The target is a helix-turn-helix transcriptional regulator from Pseudomonadota.

Target sequence: MAKSYQIDDCPVARTLDLIGERWTLLLLRDLLLHGPRRFQDFQASLPGVAPNTLSARLKTMEDNGLVRREMYSERPPRLEYVLTDKGKSLGPVVKAMREWGSKHR

Starting antibody Fv, numbered sequentially along each chain: VH: EVQLVESGGGLIQPGGSLRLSCVVSGFTVSSYDMSWIRQAPGKGLEWVSVIYISGNIYYADSVKGRFTISRDSSQNTLYLQMNSLRAEDTAVYYCARYYSYFGAWGQGTLVTVSS VL: DIQMTQSPSPLSASVGDRVTITCQASQDVALGLNWYQQKPGKAPKLLIHDIDLLAAGVPSRFSGSGSGTDFTFTISSLQPEDIATYYCQQGFNLPITFGGGTKVEIK

A model of the two together, with the target as the first chain:
């Protein structure tokens, strides 16, 4: 089962189903700060993440409509991850996390 | 202590070449995204180039094909090779550490391109 | 390219005044909006990053706010040492772009 919180209609639980896996919020943060990112840019930003974990997280974000891949070079073909409008709409969520984290350090 | 020190600026004729250096200390040049920003006398700030940790490189359209950014981790130095210089390249050139924002800047080196 | 438009420019104010500078991006820049101070003959200095986070050592009279395309930088009580030019900058998309700057002067 992809979504597993077994909670009555709970908007927080629905949000966690999309972004609650380890690393996902940090990938979202990178995209919200830097715009388009390539796989190796995420690896450089998150040196603790295994490549197959990173690949799985990005695929889940794409499947949930938070990111898409776009070609930025045709010869040779090169792809980058870009936030969708849905992905960008999570900006206030990430901003609130940063504000809270700044205050409680 | 984080420090960035540019050098290599000077007076050059149009069509000439210069190489700017930015020696960094307090961090490793390859562990952060690094950028060059310039400011023509009396004008605003203009981004020139960035080299990401990943090694990906980007240039402003105004310098693409003429300027080359590079880094050398063994000397802890960022470089900007500037070829085919034009009068409009006259500016103070800053190196900066980048992470969506420019958190640490050098003091700049003046490049003047004039006949 | 994302164009960054600052206003007003220039700005004159008295010591103790609340100073407000606006920055408008031609496209949504998400969290990638930053503010710098530059005094004559000096390098720019980061004041605020990620819209509203103060950089280390920056006095609390400086603040930022906004979202999407519309951003505001505020000095709550202008001090004589705040005479400078202020720039907004987006780092969300390439090319990286700056606003045209706002020179703040004391009356």
């Amino acid at each position: 089962m992809a979504k597993s919180y077994q909670i009555d209609d709970c908007p927080v639980a629905r949000t966690l189903d999309l972004i609650g896996e380890r690393w996902t919020l940090l990938l979202l943060r990178d995209l919200l700060l830097h715009g388009p990112r390539r796989f190796q840019d995420f690896q450089a930003s998150l040196p603790g993440v295994a490549p197959n974990t990173l690949s799985a997280r990005l695929k889940t974000m794409e499947d949930n409509g938070l990111v898409r891949r776009e070609m930025y070079s045709e010869r040779p073909p090169r792809l980058e991850y870009v936030l969708t409008d849905k992905g960008k709409s999570l900006g206030p969520v990430v901003k609130a996390m940063r504000e809270w984290g700044s205050k409680h350090r | 202590e984080v420090q960035l020190v540019e050098s290599g600026g000077g007076l050059i004729q149009p069509g000439g070449s210069l190489r700017l250096s930015c020696v960094v200390s307090g961090f490793t040049v390859s562990s952060y995204d690094m950028s060059w920003i310039r400011q023509a006398p009396g004008k605003g700030l203009e981004w020139v180039s960035v080299i990401y940790i990943s090694g990906n490189i980007y240039y402003a359209d105004s310098v693409k094909g003429r300027f080359t950014i590079s880094r050398d981790s063994s000397q802890n130095t960022l470089y900007l090779q500037m070829n085919s210089l034009r009068a409009e390249d006259t500016a103070v050139y800053y190196c900066a550490r980048y992470y969506s924002y420019f958190g640490a800047w050098g003091q700049g080196t003046l490049v003047t391109v004039s006949s | 390219d994302i164009q960054m438009t600052q206003s007003p420019s220039p700005l004159s104010a008295s010591v103790g005044d609340r100073v407000t500078i606006t920055c408008q991006a031609s496209q949504d820049v998400a969290l990638g909006l930053n503010w710098y101070q530059q005094k004559p003959g000096k390098a720019p200095k980061l004041l605020i990053h990620d819209i509203d986070l103060l950089a280390a050592g920056v006095p609390s009279r400086f603040s930022g706010s906004g979202s999407g395309t519309d951003f505001t930088f505020t000095i709550s009580s202008l001090q004589p040492e705040d005479i400078a030019t202020y720039y907004c900058q987006q780092g969300f998309n390439l090319p990286i772009t700056f606003g045209g700057g706002t020179k703040v002067e004391i009356k």

Every structure and outcome here is a computed prediction, with no binding measurement behind it.

Problem: The starting design is our first reference. Heavy-chain Asn56 hydrogen-bonds to target Arg38 and Gln40, light-chain Ala30 rests on target Leu32, and light-chain Phe92 meets target Leu32, Gly35 and Lys88. What's the verdict on Asn56 to Ser, Ala30 to Leu and Phe92 to Tyr?

Solution: Unfavourable, with weaker predicted binding. The complex cannot be placed reliably, so the new contacts are unknown. Serine may be too short to replace asparagine's hydrogen bonds.

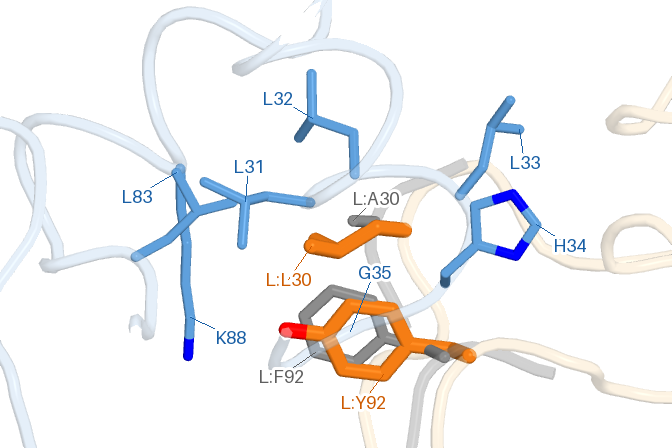
Light-chain Phe92 to Tyr and Ala30 to Leu near target Leu32, Gly35 and Lys88, with old side chains gray, new ones orange and target residues blue. In every panel, a dashed line is a polar contact in that particular model; the discussion ignores those that don't recur across predictions.

Problem: Heavy-chain Asn56 bonds to target Arg38 and Gln40, light-chain Asp50 forms a salt bridge with target Arg98, and light-chain Gly91 grazes target Leu33 and His34. Are Asn56 to Gln, Asp50 to Leu and Gly91 to Ser likely to harm binding?

Solution: Yes, they are predicted to be harmful. No dependable pose emerges. Glutamine keeps the amide, but its extra length may put that group out of register.

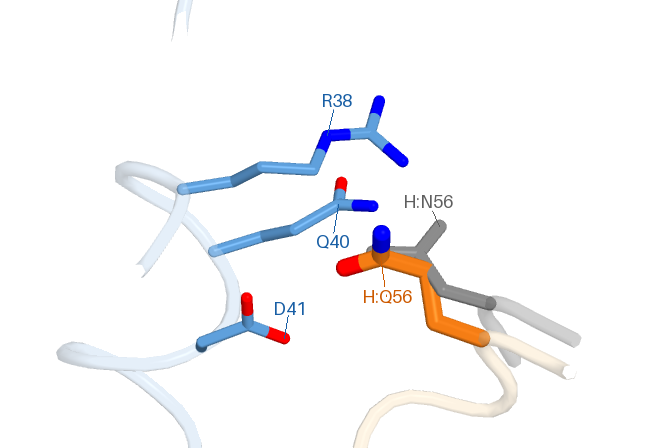
Heavy-chain Asn56 to Gln beside target Arg38, Gln40 and Asp41.

Problem: Light-chain Ile51 has no lasting target contact, while light-chain Phe92 makes a backbone hydrogen bond to target Gly35. Predict the consequence of Ile51 to Leu and Phe92 to Pro, along with heavy-chain Asn56 to Ser beside target Arg38 and Gln40.

Solution: Weaker engagement is predicted, and the pose is uncertain. Proline lacks both an aromatic ring and a backbone NH, which may matter here, though Asn56 is also gone.

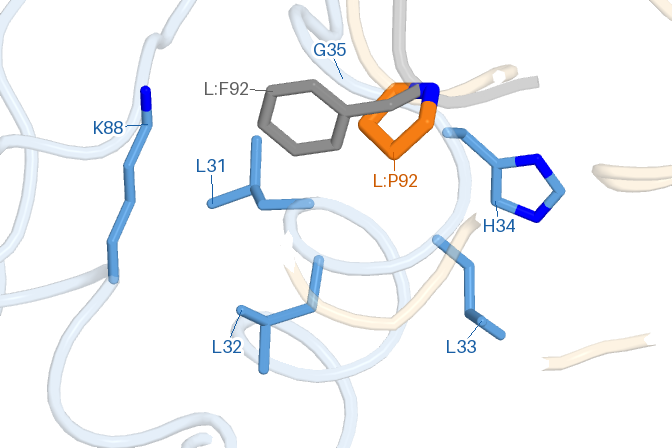
Light-chain Phe92 to Pro near target Leu32, Gly35 and Lys88.

Problem: Heavy-chain Tyr99 lies against target Leu33 and His34, and light-chain Val29 brushes target Leu32. With Tyr99 to Phe and Val29 to Thr, is binding tighter or looser than the reference's?

Solution: Looser, the prediction says, with no trustworthy pose. The old contacts don't explain why two such conservative mutations should hurt.

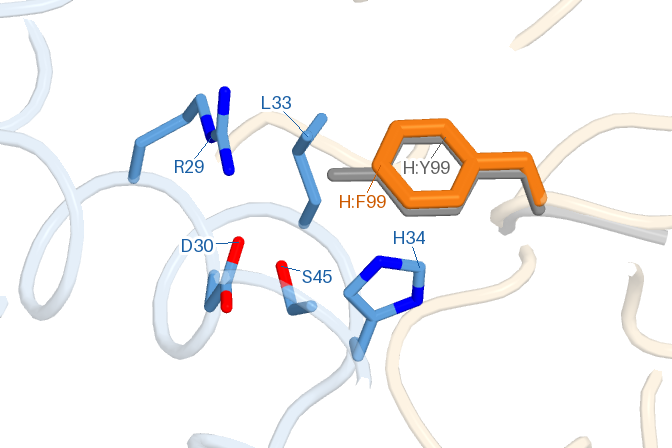
Heavy-chain Tyr99 to Phe near target Leu33 and His34.

Problem: Heavy-chain Tyr52 leans on target Arg37, heavy-chain Ser100 hydrogen-bonds to the backbone of target Leu33, and light-chain Gly32 skims target Leu32 and Leu33. Assume Tyr52 to Glu, Ser100 to Phe and Gly32 to Ser. Is binding predicted to drop?

Solution: No, it's predicted to rise sharply, and this becomes the reference. Glu52 forms a salt bridge with target Arg37, despite sitting near the like-charged target Asp41. Phe100 covers target Arg29, Leu33 and His34, and Ser32 also settles against target Leu33. Charge pairing and burial of that leucine plausibly outweigh the lost hydrogen bonds, including one from heavy-chain Asn56 to target Gln40.

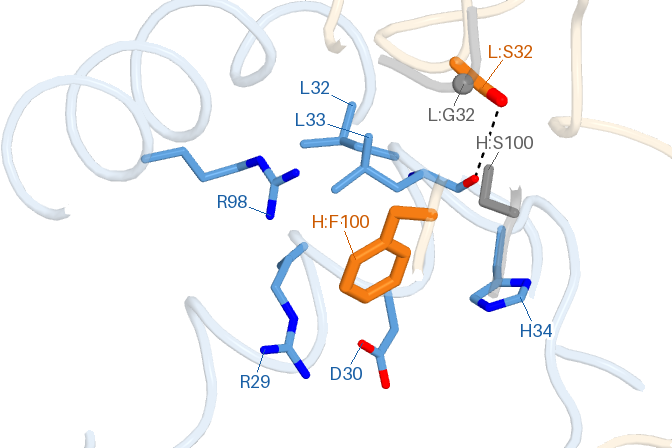
Heavy-chain Ser100 to Phe and light-chain Gly32 to Ser around target Arg29, Leu33 and His34.

Problem: Heavy-chain Tyr98 just reaches target Leu33 and His34, heavy-chain Phe100 covers both, and light-chain Phe92 meets target Leu32, Gly35 and Lys88. True or false: Tyr98 to Gln, Phe100 to Ser and Phe92 to Pro loosen binding.

Solution: True, predicted binding is far weaker, and the pose is unresolved. Removing three aromatic rings probably strips away much of the contact surface.

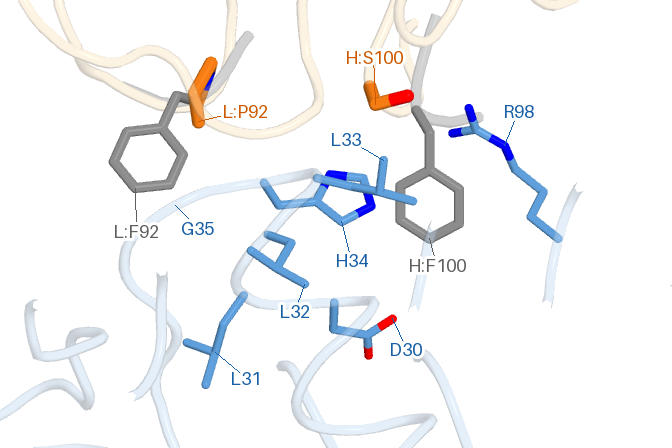
Light-chain Phe92 to Pro and heavy-chain Phe100 to Ser around target Leu32, Leu33, His34 and Gly35.

Problem: Heavy-chain Phe100 and light-chain Ser32 both touch target Leu33, while heavy-chain Gly103 has no consistent contact. What's the verdict on Phe100 to Gly, Gly103 to Asp and Ser32 to Gly?

Solution: Very unfavourable, with much weaker predicted binding and no reliable placement. Two glycines would presumably leave target Leu33 poorly covered.

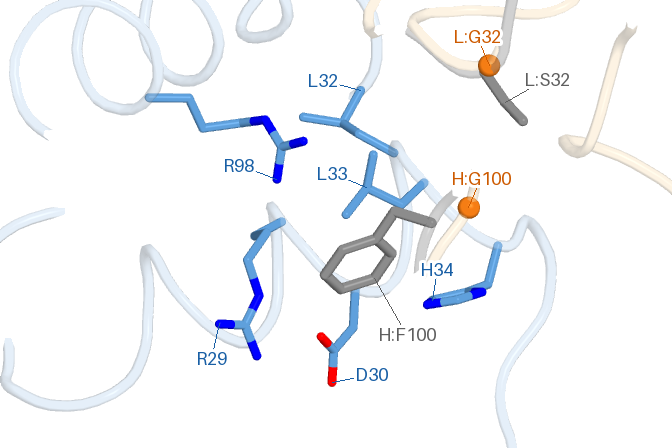
Heavy-chain Phe100 to Gly and light-chain Ser32 to Gly near target Arg29, Leu33 and His34.

Problem: On the light chain, Asp50 touches target Lys95 and pairs with target Arg98, Leu53 lies against target Lys95 and Glu99, and Phe92 meets target Leu32, Gly35 and Lys88. Are Asp50 to Val, Leu53 to Glu and Phe92 to Tyr likely to be harmful?

Solution: No, they are predicted to be beneficial, and the reference takes all three. Val50 nestles against target Leu33, Lys95 and Arg98, while Glu53 makes salt bridges to the latter two. Tyr92 contacts target Gly35, Pro36 and Lys88. Moving the acid seems to pair both positive charges while freeing position 50 for nonpolar contact. Tyr92 also appeared in the weaker first variant, so its own contribution is unclear.

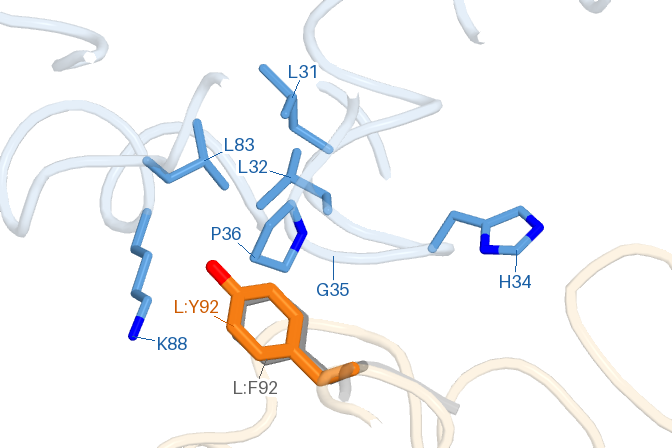
Light-chain Phe92 to Tyr near target Gly35, Pro36 and Lys88.

Problem: Heavy-chain Tyr99 now only grazes target Arg29, light-chain Ser32 bonds to the backbone of target Leu33, and light-chain Glu53 bridges target Lys95 and Arg98. Predict the consequence of Tyr99 to Gly, Ser32 to Thr and Glu53 to Phe.

Solution: Far weaker engagement is expected, and the model finds no convincing pose. Phenylalanine cannot form either salt bridge, a likely part of the cost.

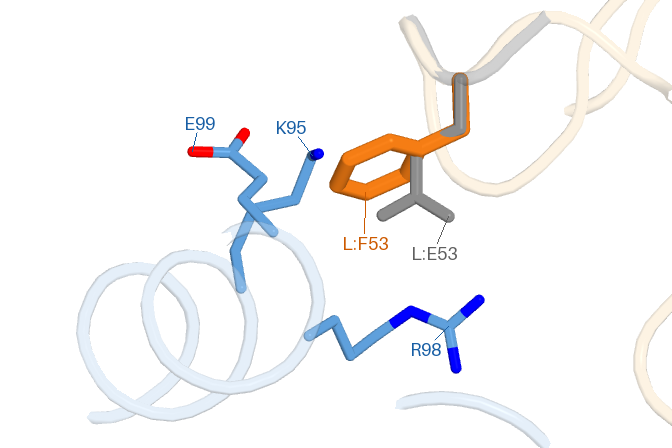
Light-chain Glu53 to Phe, overlaid on the reference pose beside target Lys95, Arg98 and Glu99.

Problem: On the heavy chain, Glu52 pairs with target Arg37, Asn56 hydrogen-bonds to target Arg38, Gln40 and Asp41, and Tyr98 brushes target Leu33 and His34. Do Glu52 to Asp, Asn56 to Phe and Tyr98 to Trp tighten or loosen binding?

Solution: They loosen it, as modelled. Asp52 pairs with target Arg38 instead, Phe56 rests on target Arg38 and Gln40 without hydrogen bonds, and Trp98 meets target His34, which loses its bond to heavy-chain Asp33. Added bulk seems a poor trade for these polar contacts.

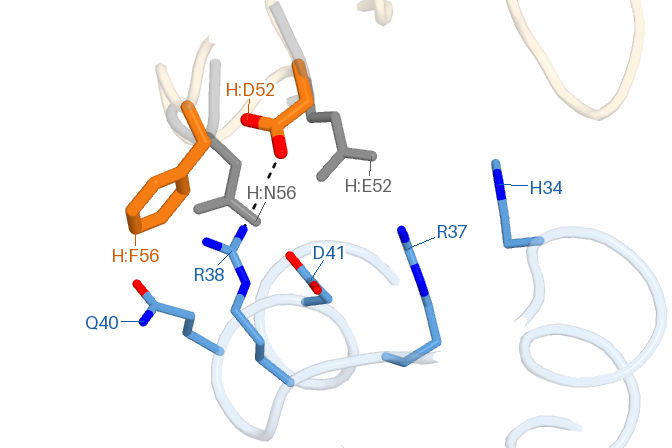
Heavy-chain Asn56 to Phe and Glu52 to Asp beside target Arg37, Arg38, Gln40 and Asp41.

Problem: Heavy-chain Tyr58 skims target Arg38, light-chain Ser32 bonds to target Leu33, and light-chain Tyr92 contacts target Gly35, Pro36 and Lys88. Assume Tyr58 to Ile, Ser32 to Gln and Tyr92 to Phe. Is binding predicted to drop?

Solution: Yes, it's predicted to drop steeply. Ile58 falls out of contact, Gln32 keeps serine's interactions, and Phe92 trades target Pro36 for target Leu32 and a backbone bond to target Gly35. Hydrogen bonds vanish between light-chain Leu31 and target Leu32, and between heavy-chain Asp33 and target His34. The larger glutamine may be nudging its neighbours out of place.

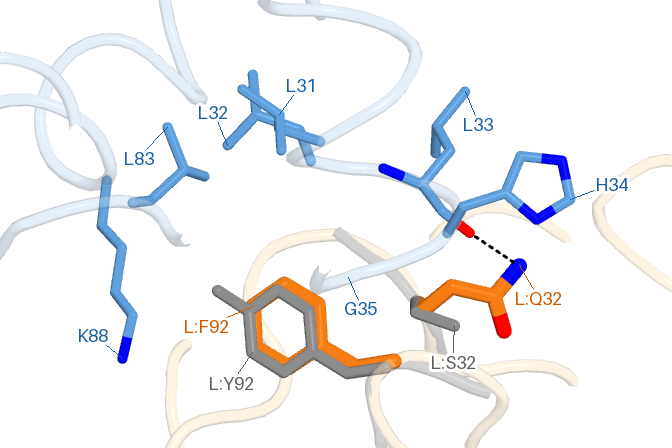
Light-chain Tyr92 to Phe and Ser32 to Gln around target Leu32, Leu33, Gly35 and Lys88.

Problem: Heavy-chain Ser54 bonds to target Asp41. Light-chain Leu31 fits among target Leu32, Leu33, Gly91 and Lys95, and light-chain Val50 touches target Leu33, Lys95 and Arg98. True or false: Ser54 to Tyr, Leu31 to Tyr and Val50 to Met loosen binding.

Solution: True, predicted binding is much weaker, with no settled pose. All three side chains grow, so crowding is a plausible cause.

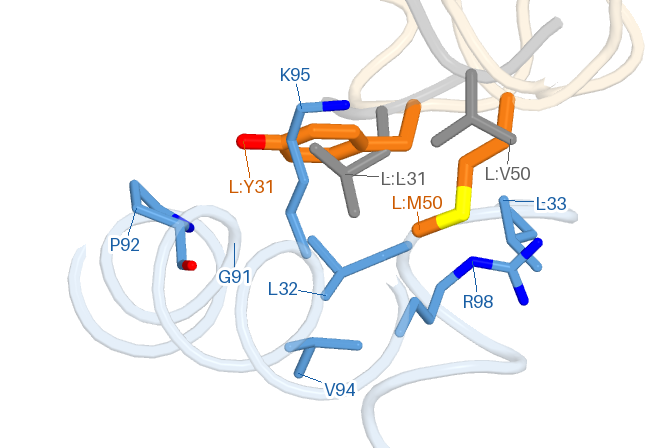
Light-chain Leu31 to Tyr and Val50 to Met near target Leu32, Leu33, Lys95 and Arg98.

Problem: On the heavy chain, Ile53 scarcely reaches target Ala44, and Tyr98 grazes target Leu33 and His34. What's the verdict on Ile53 to Leu and Tyr98 to Arg?

Solution: Favourable: predicted binding improves, and both join the reference. Leu53 sits against target Ala44, and Arg98 hydrogen-bonds to target His34. Heavy-chain Phe100 also gains contact with target Asp30. Turning two marginal contacts into firmer ones probably explains the gain.

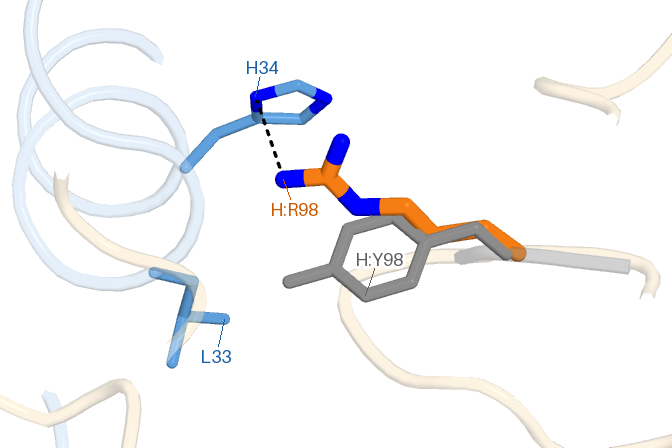
Heavy-chain Tyr98 to Arg beside target Leu33 and His34.

Problem: On the light chain, Asp28 brushes target Lys88, Ala30 rests on target Leu32, and Leu31 fits among target Leu32, Leu33, Gly91, Val94 and Lys95. Are Asp28 to Tyr, Ala30 to Val and Leu31 to Ile likely to be harmful?

Solution: Yes, the prediction is weaker binding. Tyr28 and Val30 both meet target Lys88, but Ile31 loses target Val94, Lys95 and the backbone bond to target Leu32. Isoleucine branches closer to the backbone and may fill this hollow less well.

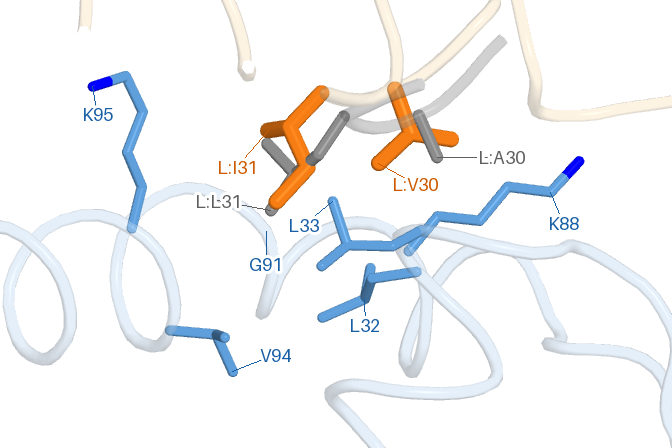
Light-chain Leu31 to Ile and Ala30 to Val near target Leu32, Lys88, Val94 and Lys95.

Problem: Heavy-chain Arg98 bonds to target His34. Light-chain Val50 touches target Leu33, Lys95 and Arg98, and light-chain Glu53 pairs with the last two. Predict the consequence of heavy-chain Arg98 to Lys with light-chain Val50 to Phe and Glu53 to Ser.

Solution: Much weaker engagement is predicted. Lys98 keeps the hydrogen bond, but Phe50 loses target Lys95, and Ser53 offers only a hydrogen bond to target Arg98. Giving up both salt bridges is the likeliest cost.

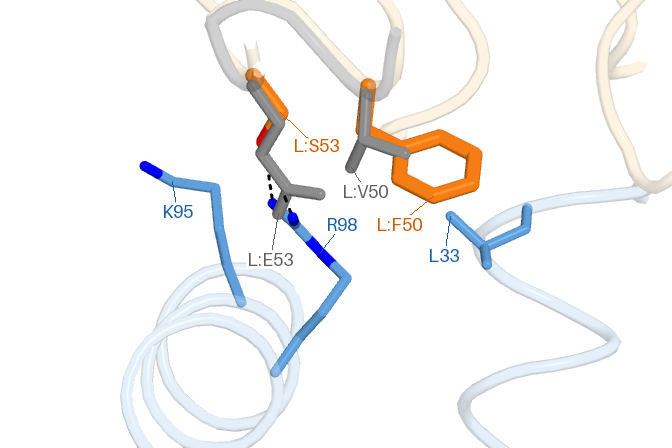
Light-chain Val50 to Phe and Glu53 to Ser beside target Leu33, Lys95 and Arg98.

Problem: On the light chain, Val50 touches target Leu33, Lys95 and Arg98, Asp52 pairs with target Lys95 near target Glu99, and Tyr92 contacts target Gly35, Pro36 and Lys88. Do Val50 to Ile, Asp52 to Tyr and Tyr92 to Val tighten or loosen binding?

Solution: They loosen predicted binding considerably. Ile50 loses target Lys95, and Val92 reaches only target Gly35. Tyr52 touches target Glu99 and bonds to the backbone of target Lys95, but that lysine loses its salt bridges to both light-chain Asp52 and Glu53. The unpaired charge and the missing ring at 92 probably both count.

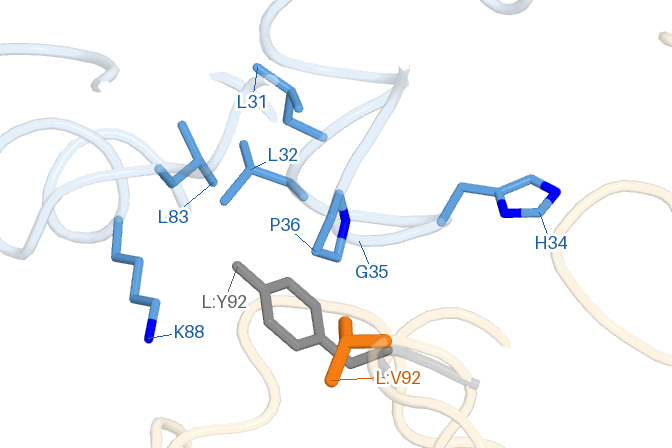
Light-chain Tyr92 to Val near target Gly35, Pro36 and Lys88.

Problem: Heavy-chain Tyr101 just reaches target Arg98, and light-chain Asp28 brushes target Lys88. Assume Tyr101 to Lys and Asp28 to Ser. Is binding predicted to drop?

Solution: Yes, it's predicted to fall a long way. Lys101 makes no lasting contact, and Ser28 still only brushes target Lys88. Heavy-chain Asp33 and Asn56 lose hydrogen bonds to target His34 and Asp41, respectively. The mutated residues' contacts don't explain so large a loss, though Tyr101 may help support its loop.

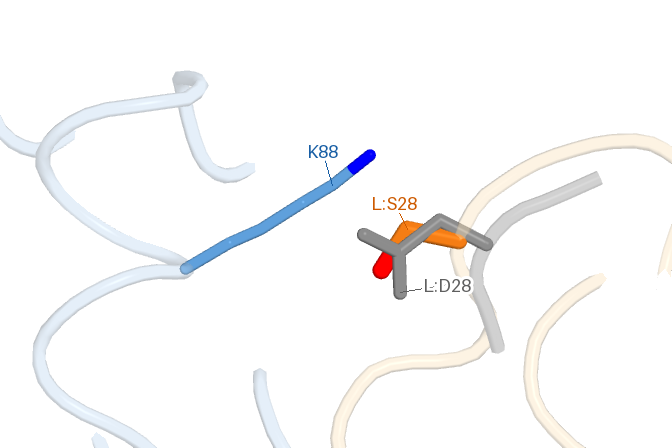
Light-chain Asp28 to Ser beside target Lys88.

The best design is the reference from round 13, with a confidently modelled interface and far better predicted binding than the start. It carries heavy-chain Glu52, Leu53, Arg98 and Phe100, and light-chain Ser32, Val50, Glu53 and Tyr92.

Final sequence: VH: EVQLVESGGGLIQPGGSLRLSCVVSGFTVSSYDMSWIRQAPGKGLEWVSVIELSGNIYYADSVKGRFTISRDSSQNTLYLQMNSLRAEDTAVYYCARRYFYFGAWGQGTLVTVSS VL: DIQMTQSPSPLSASVGDRVTITCQASQDVALSLNWYQQKPGKAPKLLIHVIDELAAGVPSRFSGSGSGTDFTFTISSLQPEDIATYYCQQGYNLPITFGGGTKVEIK

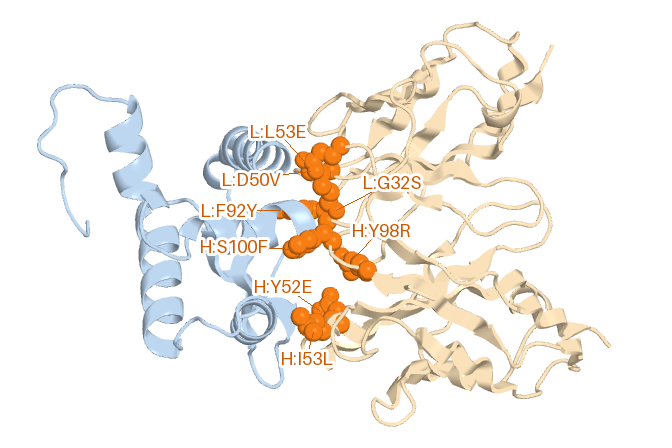
The whole final complex, with the target pale blue, the binder pale orange and side chains that differ from the start as orange spheres.

So what does this target want? Mutations always came in groups, so the evidence for any one position is indirect. The predictions favor close cover over target Leu32, Leu33 and His34: an aromatic ring at heavy-chain 100, leucine at light-chain 31, a small serine at light-chain 32 and a compact valine at light-chain 50. Heavy-chain Asp33 and Arg98 supply hydrogen bonds to target His34, and a ring at light-chain 92 spans target Gly35 and Lys88.

Around that core, they favor acids facing the target's positive charges, with heavy-chain Glu52 at target Arg37, and light-chain Asp52 and Glu53 at target Lys95 and Arg98. The polar patch of target Arg38, Gln40 and Asp41 suits the short hydrogen-bonding side chains of heavy-chain Ser54 and Asn56, with heavy-chain Leu53 resting on target Ala44 nearby.

The predictions argue against removing those acids or rings, replacing heavy-chain Asn56, or adding bulk at light-chain 31, 32 and 50. They also favor keeping heavy-chain Tyr99 and Tyr101, slight as their target contacts are.